Client: The target is a helix-hairpin-helix DNA-binding motif class 1 domain-containing protein from Pseudomonadota: MPLREKRRLFRALIKISGVGAKLAITILSGTNVNGFIQSVINEDIDALVHLPGIGKKTAERLVVEMKERFLKSQMRKAKLLARI

The starting minibinder is: SEIQKLAKALIRLISKFMSIQKLDREGKASAKALKKMAKKLKDDVDSLEKRAKKQKSGEAVDLLKSMVKTLDSMMGSEDKKLKKLEKKEKKASQ

Predicted complex (target, then binder):
């Protein structure tokens, strides 16, 4: 994941109730980022609660808030492609 | 260019998916109606994916294909939710 996208994801994560800087860094660290993104896209609550520091309520918030964020990001990228 | 046409089509499909999610979230349409909309959208997404696969490899085409795959995955998750909602609505009408 490019540094710019990682920074944007961090900022989006810390805005979610129950997600602080420590948890956001944990999600973005190592090999967890792609697994996290796929779990959110698939609405896989069980996978999300297995991540350290994520309970069911936080996982549900992550799915709701982050799916909309990812979809808006996809729209922005598609608009950029449509202009070239 | 063909890439620009594909991207414009993708914009429309993402917009339609956002509309389905909004209607679902707000409770303004039945699960049956939302599933019909999602099925039509799924057909359109599959068609767009086929068109994208015909293009020569390149950074822009690969990004477009990735975005189509991501939208398809989100639609699959929504379909699961709508099937559960339809069962609940059907039981409630008995």
């Amino acid at each position: 994941m490019p540094l710019r996208e990682k920074r944007r994801l961090f900022r989006a994560l810390i805005k979610i109730s129950g997600v602080g800087a420590k948890l956001a860094i944990t999600i973005l660290s190592g090999t967890n980022v792609n697994g996290f993104i796929q779990s959110v896209i698939n609405e896989d609550i069980d996978a999300l609660v297995h991540l350290p520091g994520i309970g069911k309520k936080t996982a549900e918030r992550l799915v709701v808030e982050m799916k909309e964020r990812f979809l808006k990001s996809q729209m922005r990228k598609a608009k950029l492609l449509a202009r070239i | 260019s063909e890439i620009q046409k594909l991207a414009k089509a993708l914009i429309r499909l993402i917009s339609k998916f956002m509309s389905i999610q909004k209607l679902d979230r707000e409770g303004k349409a039945s699960a049956k109606a939302l599933k019909k909309m999602a099925k039509k959208l799924k057909d359109d997404v599959d068609s767009l994916e086929k068109r994208a696969k015909k293009q020569k490899s390149g950074e822009a085409v690969d990004l477009l294909k990735s975005m189509v795959k991501t939208l398809d995955s989100m639609m699959g998750s929504e379909d699961k939710k709508l099937k559960k909602l339809e069962k609940k609505e059907k039981k409630a009408s008995q």

Where do they meet?

Consultant: Binder helices 1 and 3 lie along the target from Lys67 to Ile84, and helix 3 also reaches target Ile41, Asn42 and Glu43. Every structure and outcome here, however believable, is computed rather than measured.

Client: Each step mutates the baseline, the best binder so far. What about glutamine 4 to methionine, isoleucine 11 to glutamine and isoleucine 14 to tyrosine?

Consultant: That scores far below the baseline, with no reliable placement on the target. Both isoleucines originally pack against target Met75. Added polarity and bulk may spoil that greasy fit.

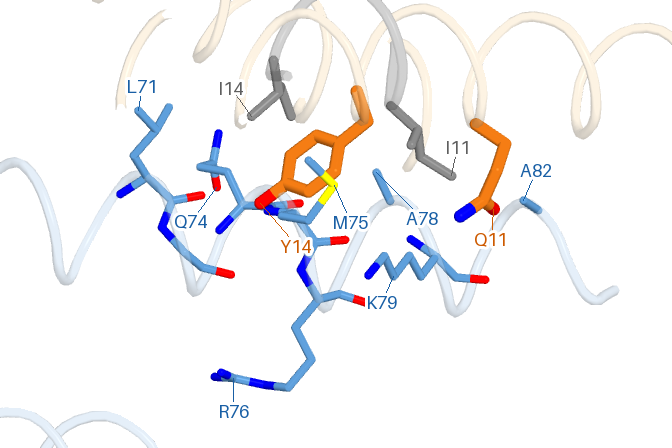
Isoleucine 11 to glutamine and isoleucine 14 to tyrosine, overlaid on the earlier pose near target Met75, with old side chains gray, new ones orange and target residues blue. Only one of the repeated predictions is pictured each time, with dashes for its possible hydrogen bonds; a bond that most other predictions lack is treated as absent in the text.

Client: Alanine 7 to glycine, serine 73 to glutamine and serine 77 to alanine?

Consultant: This scores above the baseline, and all three carry forward. The binder's longer Gln73 hydrogen-bonds to target Gln38 and rests on target Ile41. That reach may outweigh the backbone hydrogen bonds lost with binder Ser77 and the thinner packing at position 7.

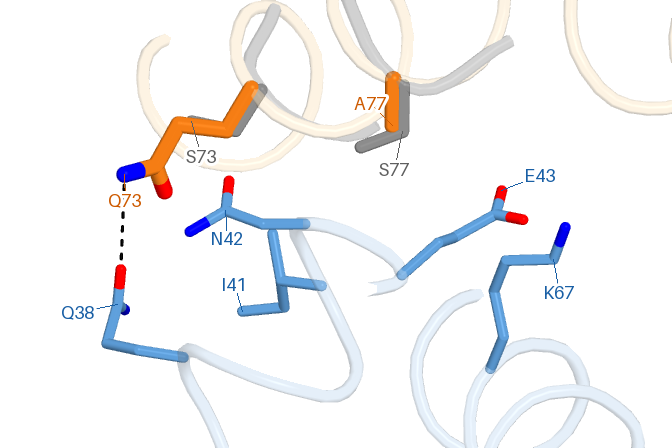
Serine 77 to alanine and serine 73 to glutamine, beside target Gln38, Ile41 and Asn42.

Client: Isoleucine 3 to proline, glutamate 78 to proline and lysine 81 to glutamate?

Consultant: The result scores far below. The binder shifts, losing its salt bridge to target Glu43 and its packing on target Ile84. Both prolines fall within helices, which they probably distort.

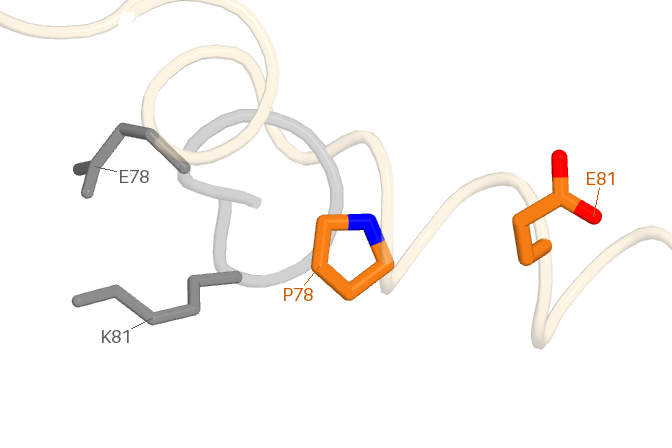
Lysine 81 to glutamate and glutamate 78 to proline, with the old binder overlaid on the new pose.

Client: Serine 15 to tryptophan, leucine 64 to glutamine and alanine 77 to isoleucine?

Consultant: Together they score below the baseline. Positions 15 and 77 keep their partners, but the binder's polar Gln64 only grazes target Leu81, so lost hydrophobic packing is a plausible cause.

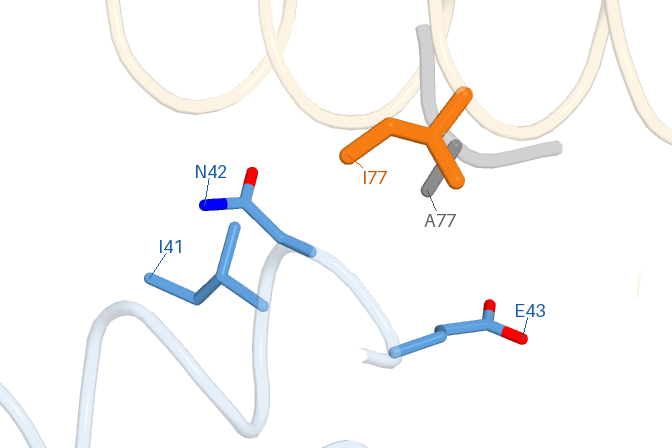
Alanine 77 to isoleucine, near target Asn42 and Glu43.

Client: Serine 1 to glycine, isoleucine 3 to valine and glutamine 4 to methionine?

Consultant: It scores about level, so the baseline stays. Packing on target Ile84 and hydrogen bonds to the target's terminal backbone disappear, suggesting they contribute little.

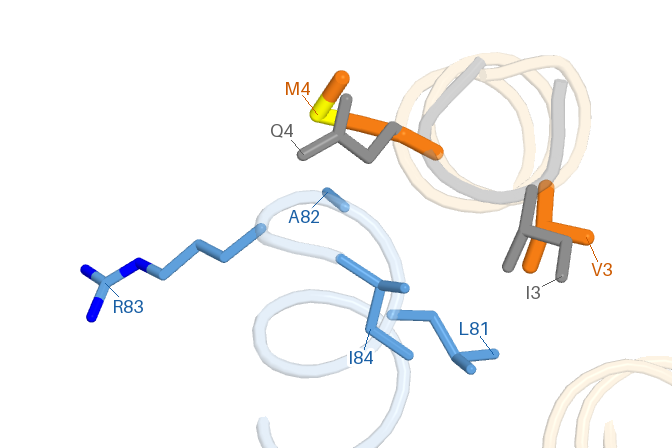
Glutamine 4 to methionine and isoleucine 3 to valine, by target Leu81 through Ile84.

Client: Serine 15 to alanine, lysine 22 to arginine, glutamine 55 to phenylalanine and glutamate 78 to phenylalanine?

Consultant: These score above the baseline, and all four are kept. Binder Phe78 removes a negative charge beside target Glu43, probably easing repulsion. Elsewhere, binder Gln21 gains a hydrogen bond to target Lys67 and binder Arg25 a salt bridge to target Glu68, while binder Lys81 loses its bridge. The other mutated residues make little or no contact, though no single mutation can take the credit.

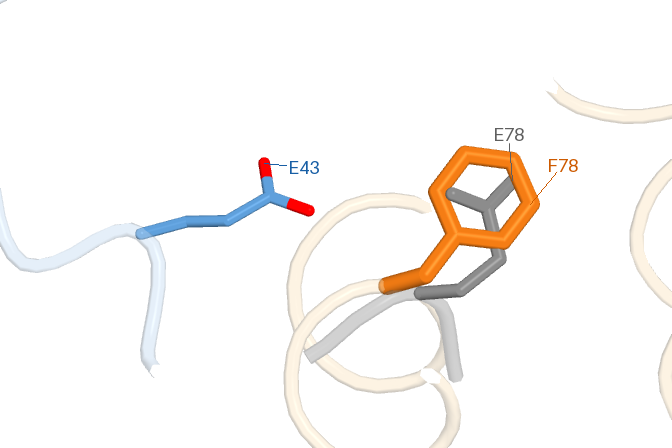
Glutamate 78 to phenylalanine, beside target Glu43.

Client: Leucine 10 to methionine, leucine 64 to arginine, methionine 67 to leucine and glutamine 73 to lysine?

Consultant: That set scores below the new baseline. Binder positions 64 and 67 both let go of target Leu81, and the hydrogen bond to target Gln38 goes. Either loss could matter.

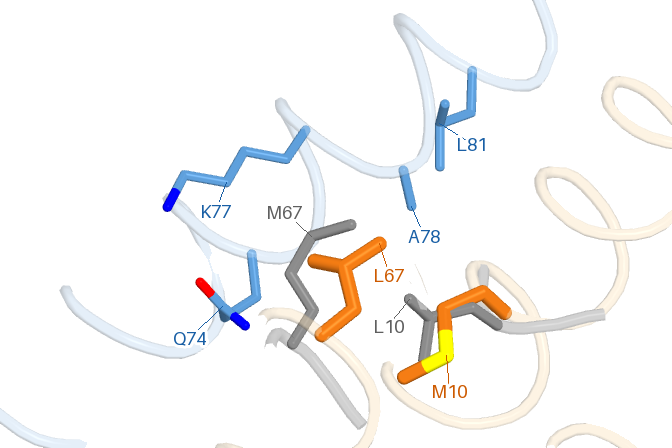
Methionine 67 to leucine and leucine 10 to methionine, around target Ala78 and Leu81.

Client: Glutamine 21 to methionine, alanine 60 to valine and phenylalanine 78 to lysine?

Consultant: The variant scores below. Methionine cannot replace glutamine's hydrogen bond to target Lys67. The binder also moves and loses its bridge to target Glu68, which obscures the cause.

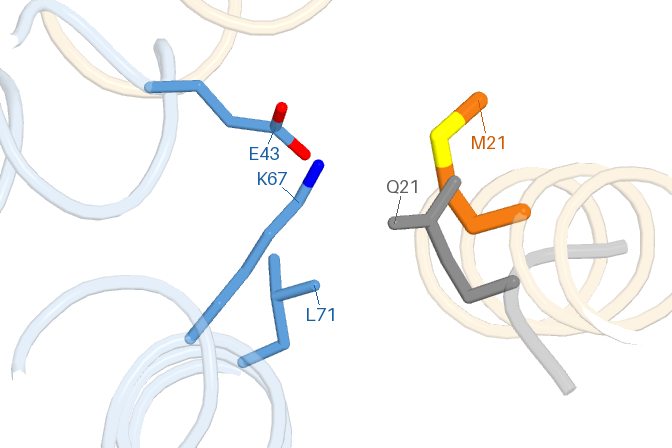
Glutamine 21 to methionine, near target Lys67 and Leu71.

Client: Glutamine 4 to leucine, alanine 60 to valine, glutamine 73 to histidine and methionine 74 to isoleucine?

Consultant: This scores far below, and the complex is too uncertain to read. In the baseline, binder Met74 spans target Ile41, Lys67 and Leu71. Shorter, branched isoleucine may fit there poorly.

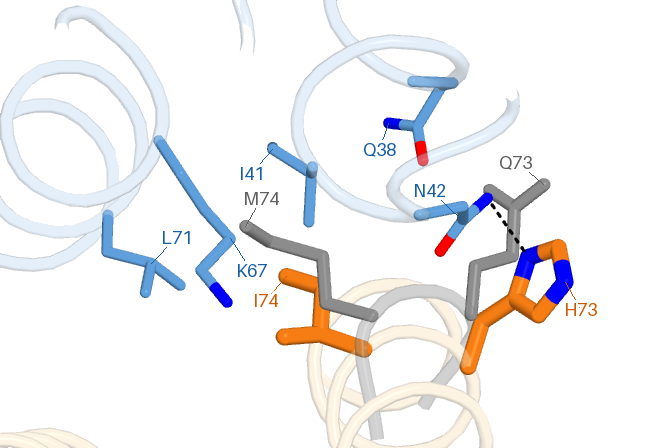
Methionine 74 to isoleucine and glutamine 73 to histidine, with target Gln38, Ile41 and Leu71.

Client: Isoleucine 3 to valine, arginine 25 to asparagine and methionine 67 to leucine?

Consultant: There is no real change, and nothing carries forward. Binder Asn25 trades the salt bridge for contact with target Val64. Binder Leu67 still covers target Gln74, Lys77 and Ala78, which apparently suffices.

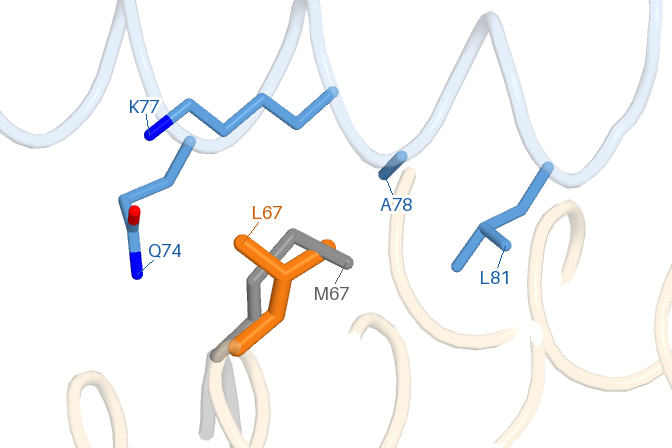
Methionine 67 to leucine, facing target Gln74, Lys77 and Ala78.

Client: Glutamine 21 to serine, leucine 63 to glutamine, leucine 71 to lysine and phenylalanine 78 to isoleucine?

Consultant: They score far below the baseline. Positions 21 and 63 keep their contacts, yet binder Met67 loses target Gln74 and binder Gln73 loses its hydrogen bond. Replacing two leucines with polar or charged residues may unsettle helix 3.

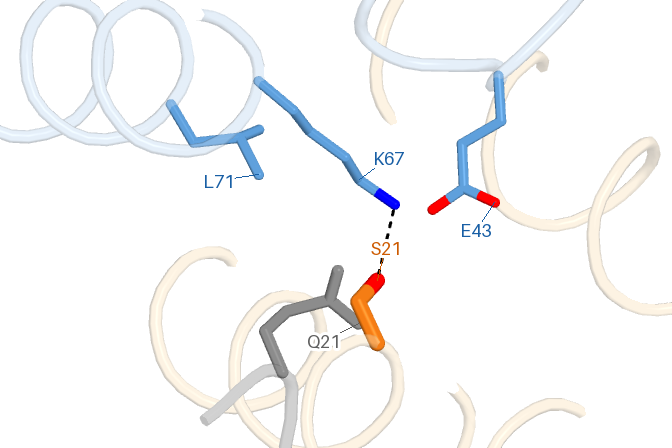
Glutamine 21 to serine, near target Lys67.

Client: Glutamine 4 to asparagine, methionine 67 to lysine, leucine 71 to threonine and glutamine 73 to isoleucine?

Consultant: This step scores far below, without a trustworthy bound arrangement. One suspect is binder Lys67, which puts charge where methionine meets the target's nonpolar Ala78 and Leu81.

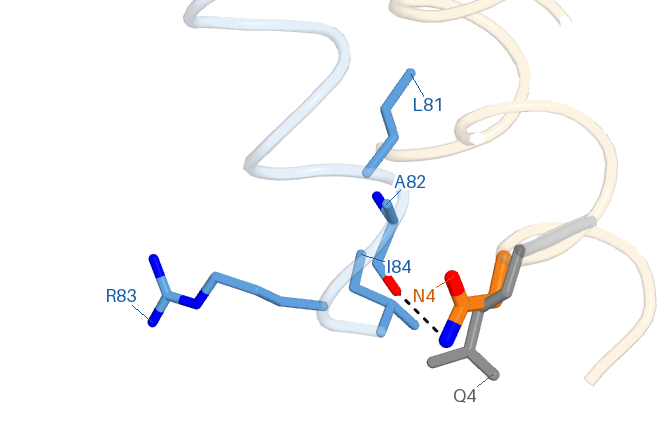
Glutamine 4 to asparagine, by target Ala82 and Arg83.

Client: Isoleucine 11 to alanine, arginine 25 to asparagine and methionine 67 to leucine?

Consultant: It roughly ties with the baseline, which stands. Positions 25 and 67 behave as before, and binder Ala11 merely brushes target Met75, Ala78 and Lys79. Isoleucine's fuller packing there seems dispensable.

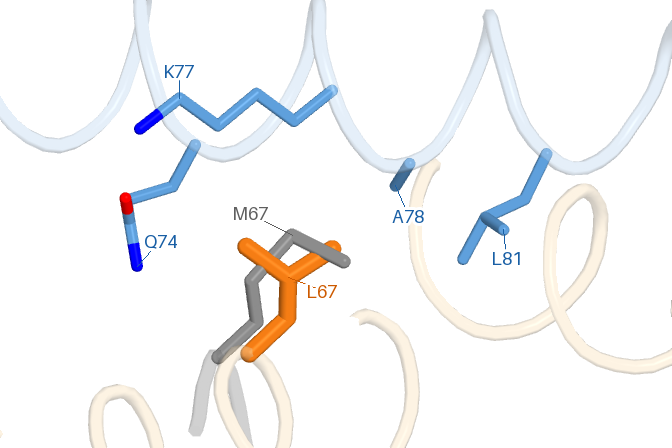
Methionine 67 to leucine, alongside target Gln74, Ala78 and Leu81.

Client: Alanine 15 to serine, alanine 60 to histidine and alanine 77 to leucine?

Consultant: The trio scores far below. Binder His60 gains packing on target Leu81 and Ile84, but hydrogen bonds to target Lys67 and Gln74 vanish. The binder's larger Leu77, against target Ile41 and Asn42, may disturb how the helices sit.

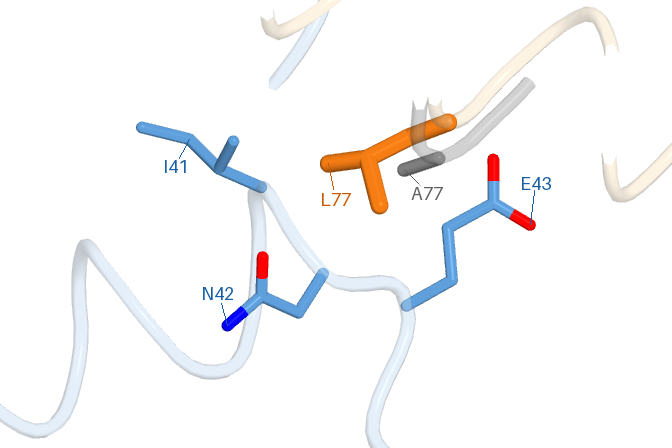
Alanine 77 to leucine, beside target Ile41, Asn42 and Glu43.

Client: Lysine 8 to isoleucine, leucine 64 to serine and methionine 74 to alanine?

Consultant: That scores far below the baseline. Binder Ala74 gains a backbone hydrogen bond to target Asn42 but loses methionine's packing, and binder Ser64 hardly reaches target Leu81. Both hydrophobic patches are probably underfilled.

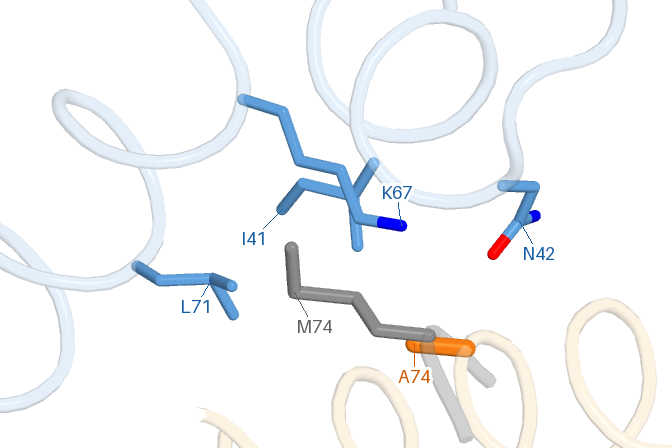
Methionine 74 to alanine, among target Ile41, Asn42, Lys67 and Leu71.

Client: Glutamine 4 to arginine, leucine 64 to methionine and alanine 77 to leucine?

Consultant: The combination scores far below. All three still pack against the target, so their own contacts explain little. Hydrogen bonds to target Gln38, Lys67 and Gln74 disappear, perhaps through crowding by binder Leu77.

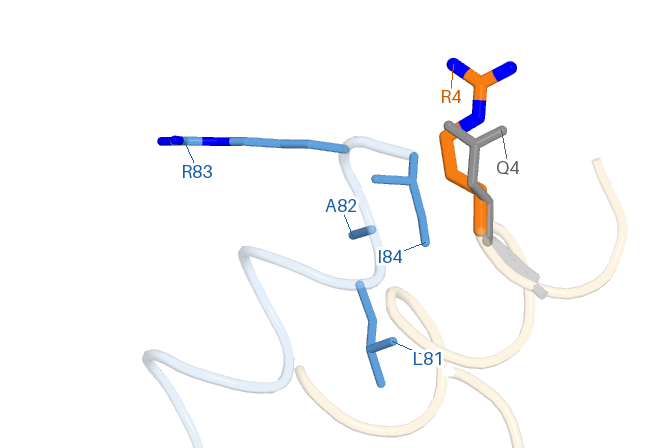
Glutamine 4 to arginine, near target Ala82 and Ile84.

Client: Arginine 25 to lysine, alanine 60 to phenylalanine and lysine 81 to glycine?

Consultant: These score about even with the baseline. Binder Phe60 lies against target Leu81 and Ile84, possibly offsetting the lost polar bonds to target Lys67 and Glu68.

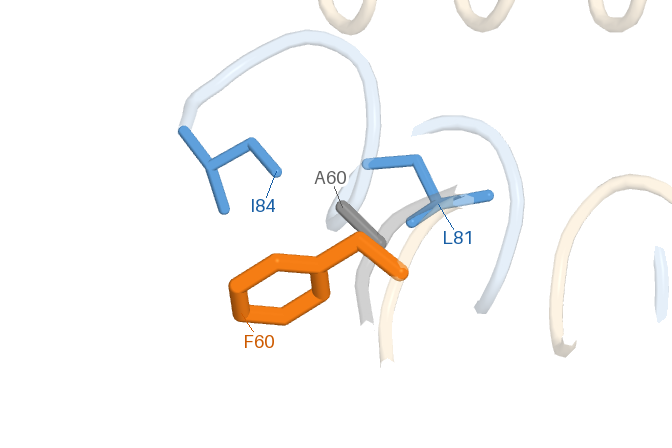
Alanine 60 to phenylalanine, next to target Leu81 and Ile84.

Client: Which design comes out best?

Consultant: The one carrying binder Gly7, Ala15, Arg22, Phe55, Gln73, Ala77 and Phe78. It scores far above the start, with a confidently predicted interface: SEIQKLGKALIRLIAKFMSIQRLDREGKASAKALKKMAKKLKDDVDSLEKRAKKFKSGEAVDLLKSMVKTLDQMMGAFDKKLKKLEKKEKKASQ

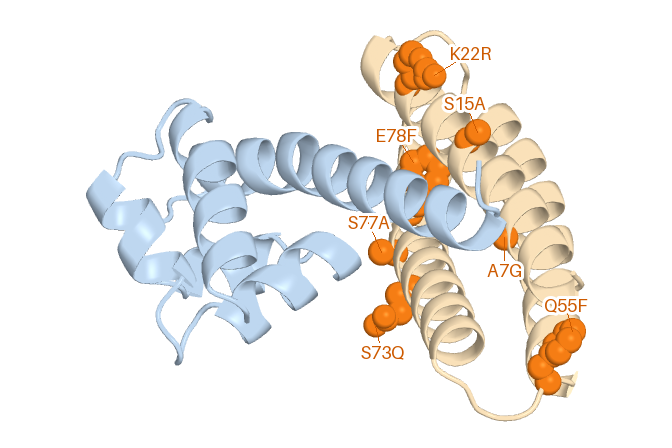
The whole final complex, target pale blue and binder pale orange, with side chains that differ from the start as orange spheres.

Client: What does this target want from a binder?

Consultant: The predictions favor a hydrophobic face across two helices. Binder Leu10, Ile14, Phe17 and Met18 follow the target helix from Leu71 to Ala78. Binder Leu63, Leu64 and Met67 gather around target Leu81, with leucine tolerated at 67, while the binder's long, flexible Met74 links target Ile41 and Leu71.

At the edge, they favor binder Gln73 bonding to target Gln38, a small residue at binder position 77, and an uncharged one at 78 beside target Glu43. The bridge to target Glu68 looks optional. Because mutations come in groups, these remain inferences, but the predictions disfavor helical prolines, bulk at 77, shorter side chains at 74, and polar or charged residues in the binder's hydrophobic face.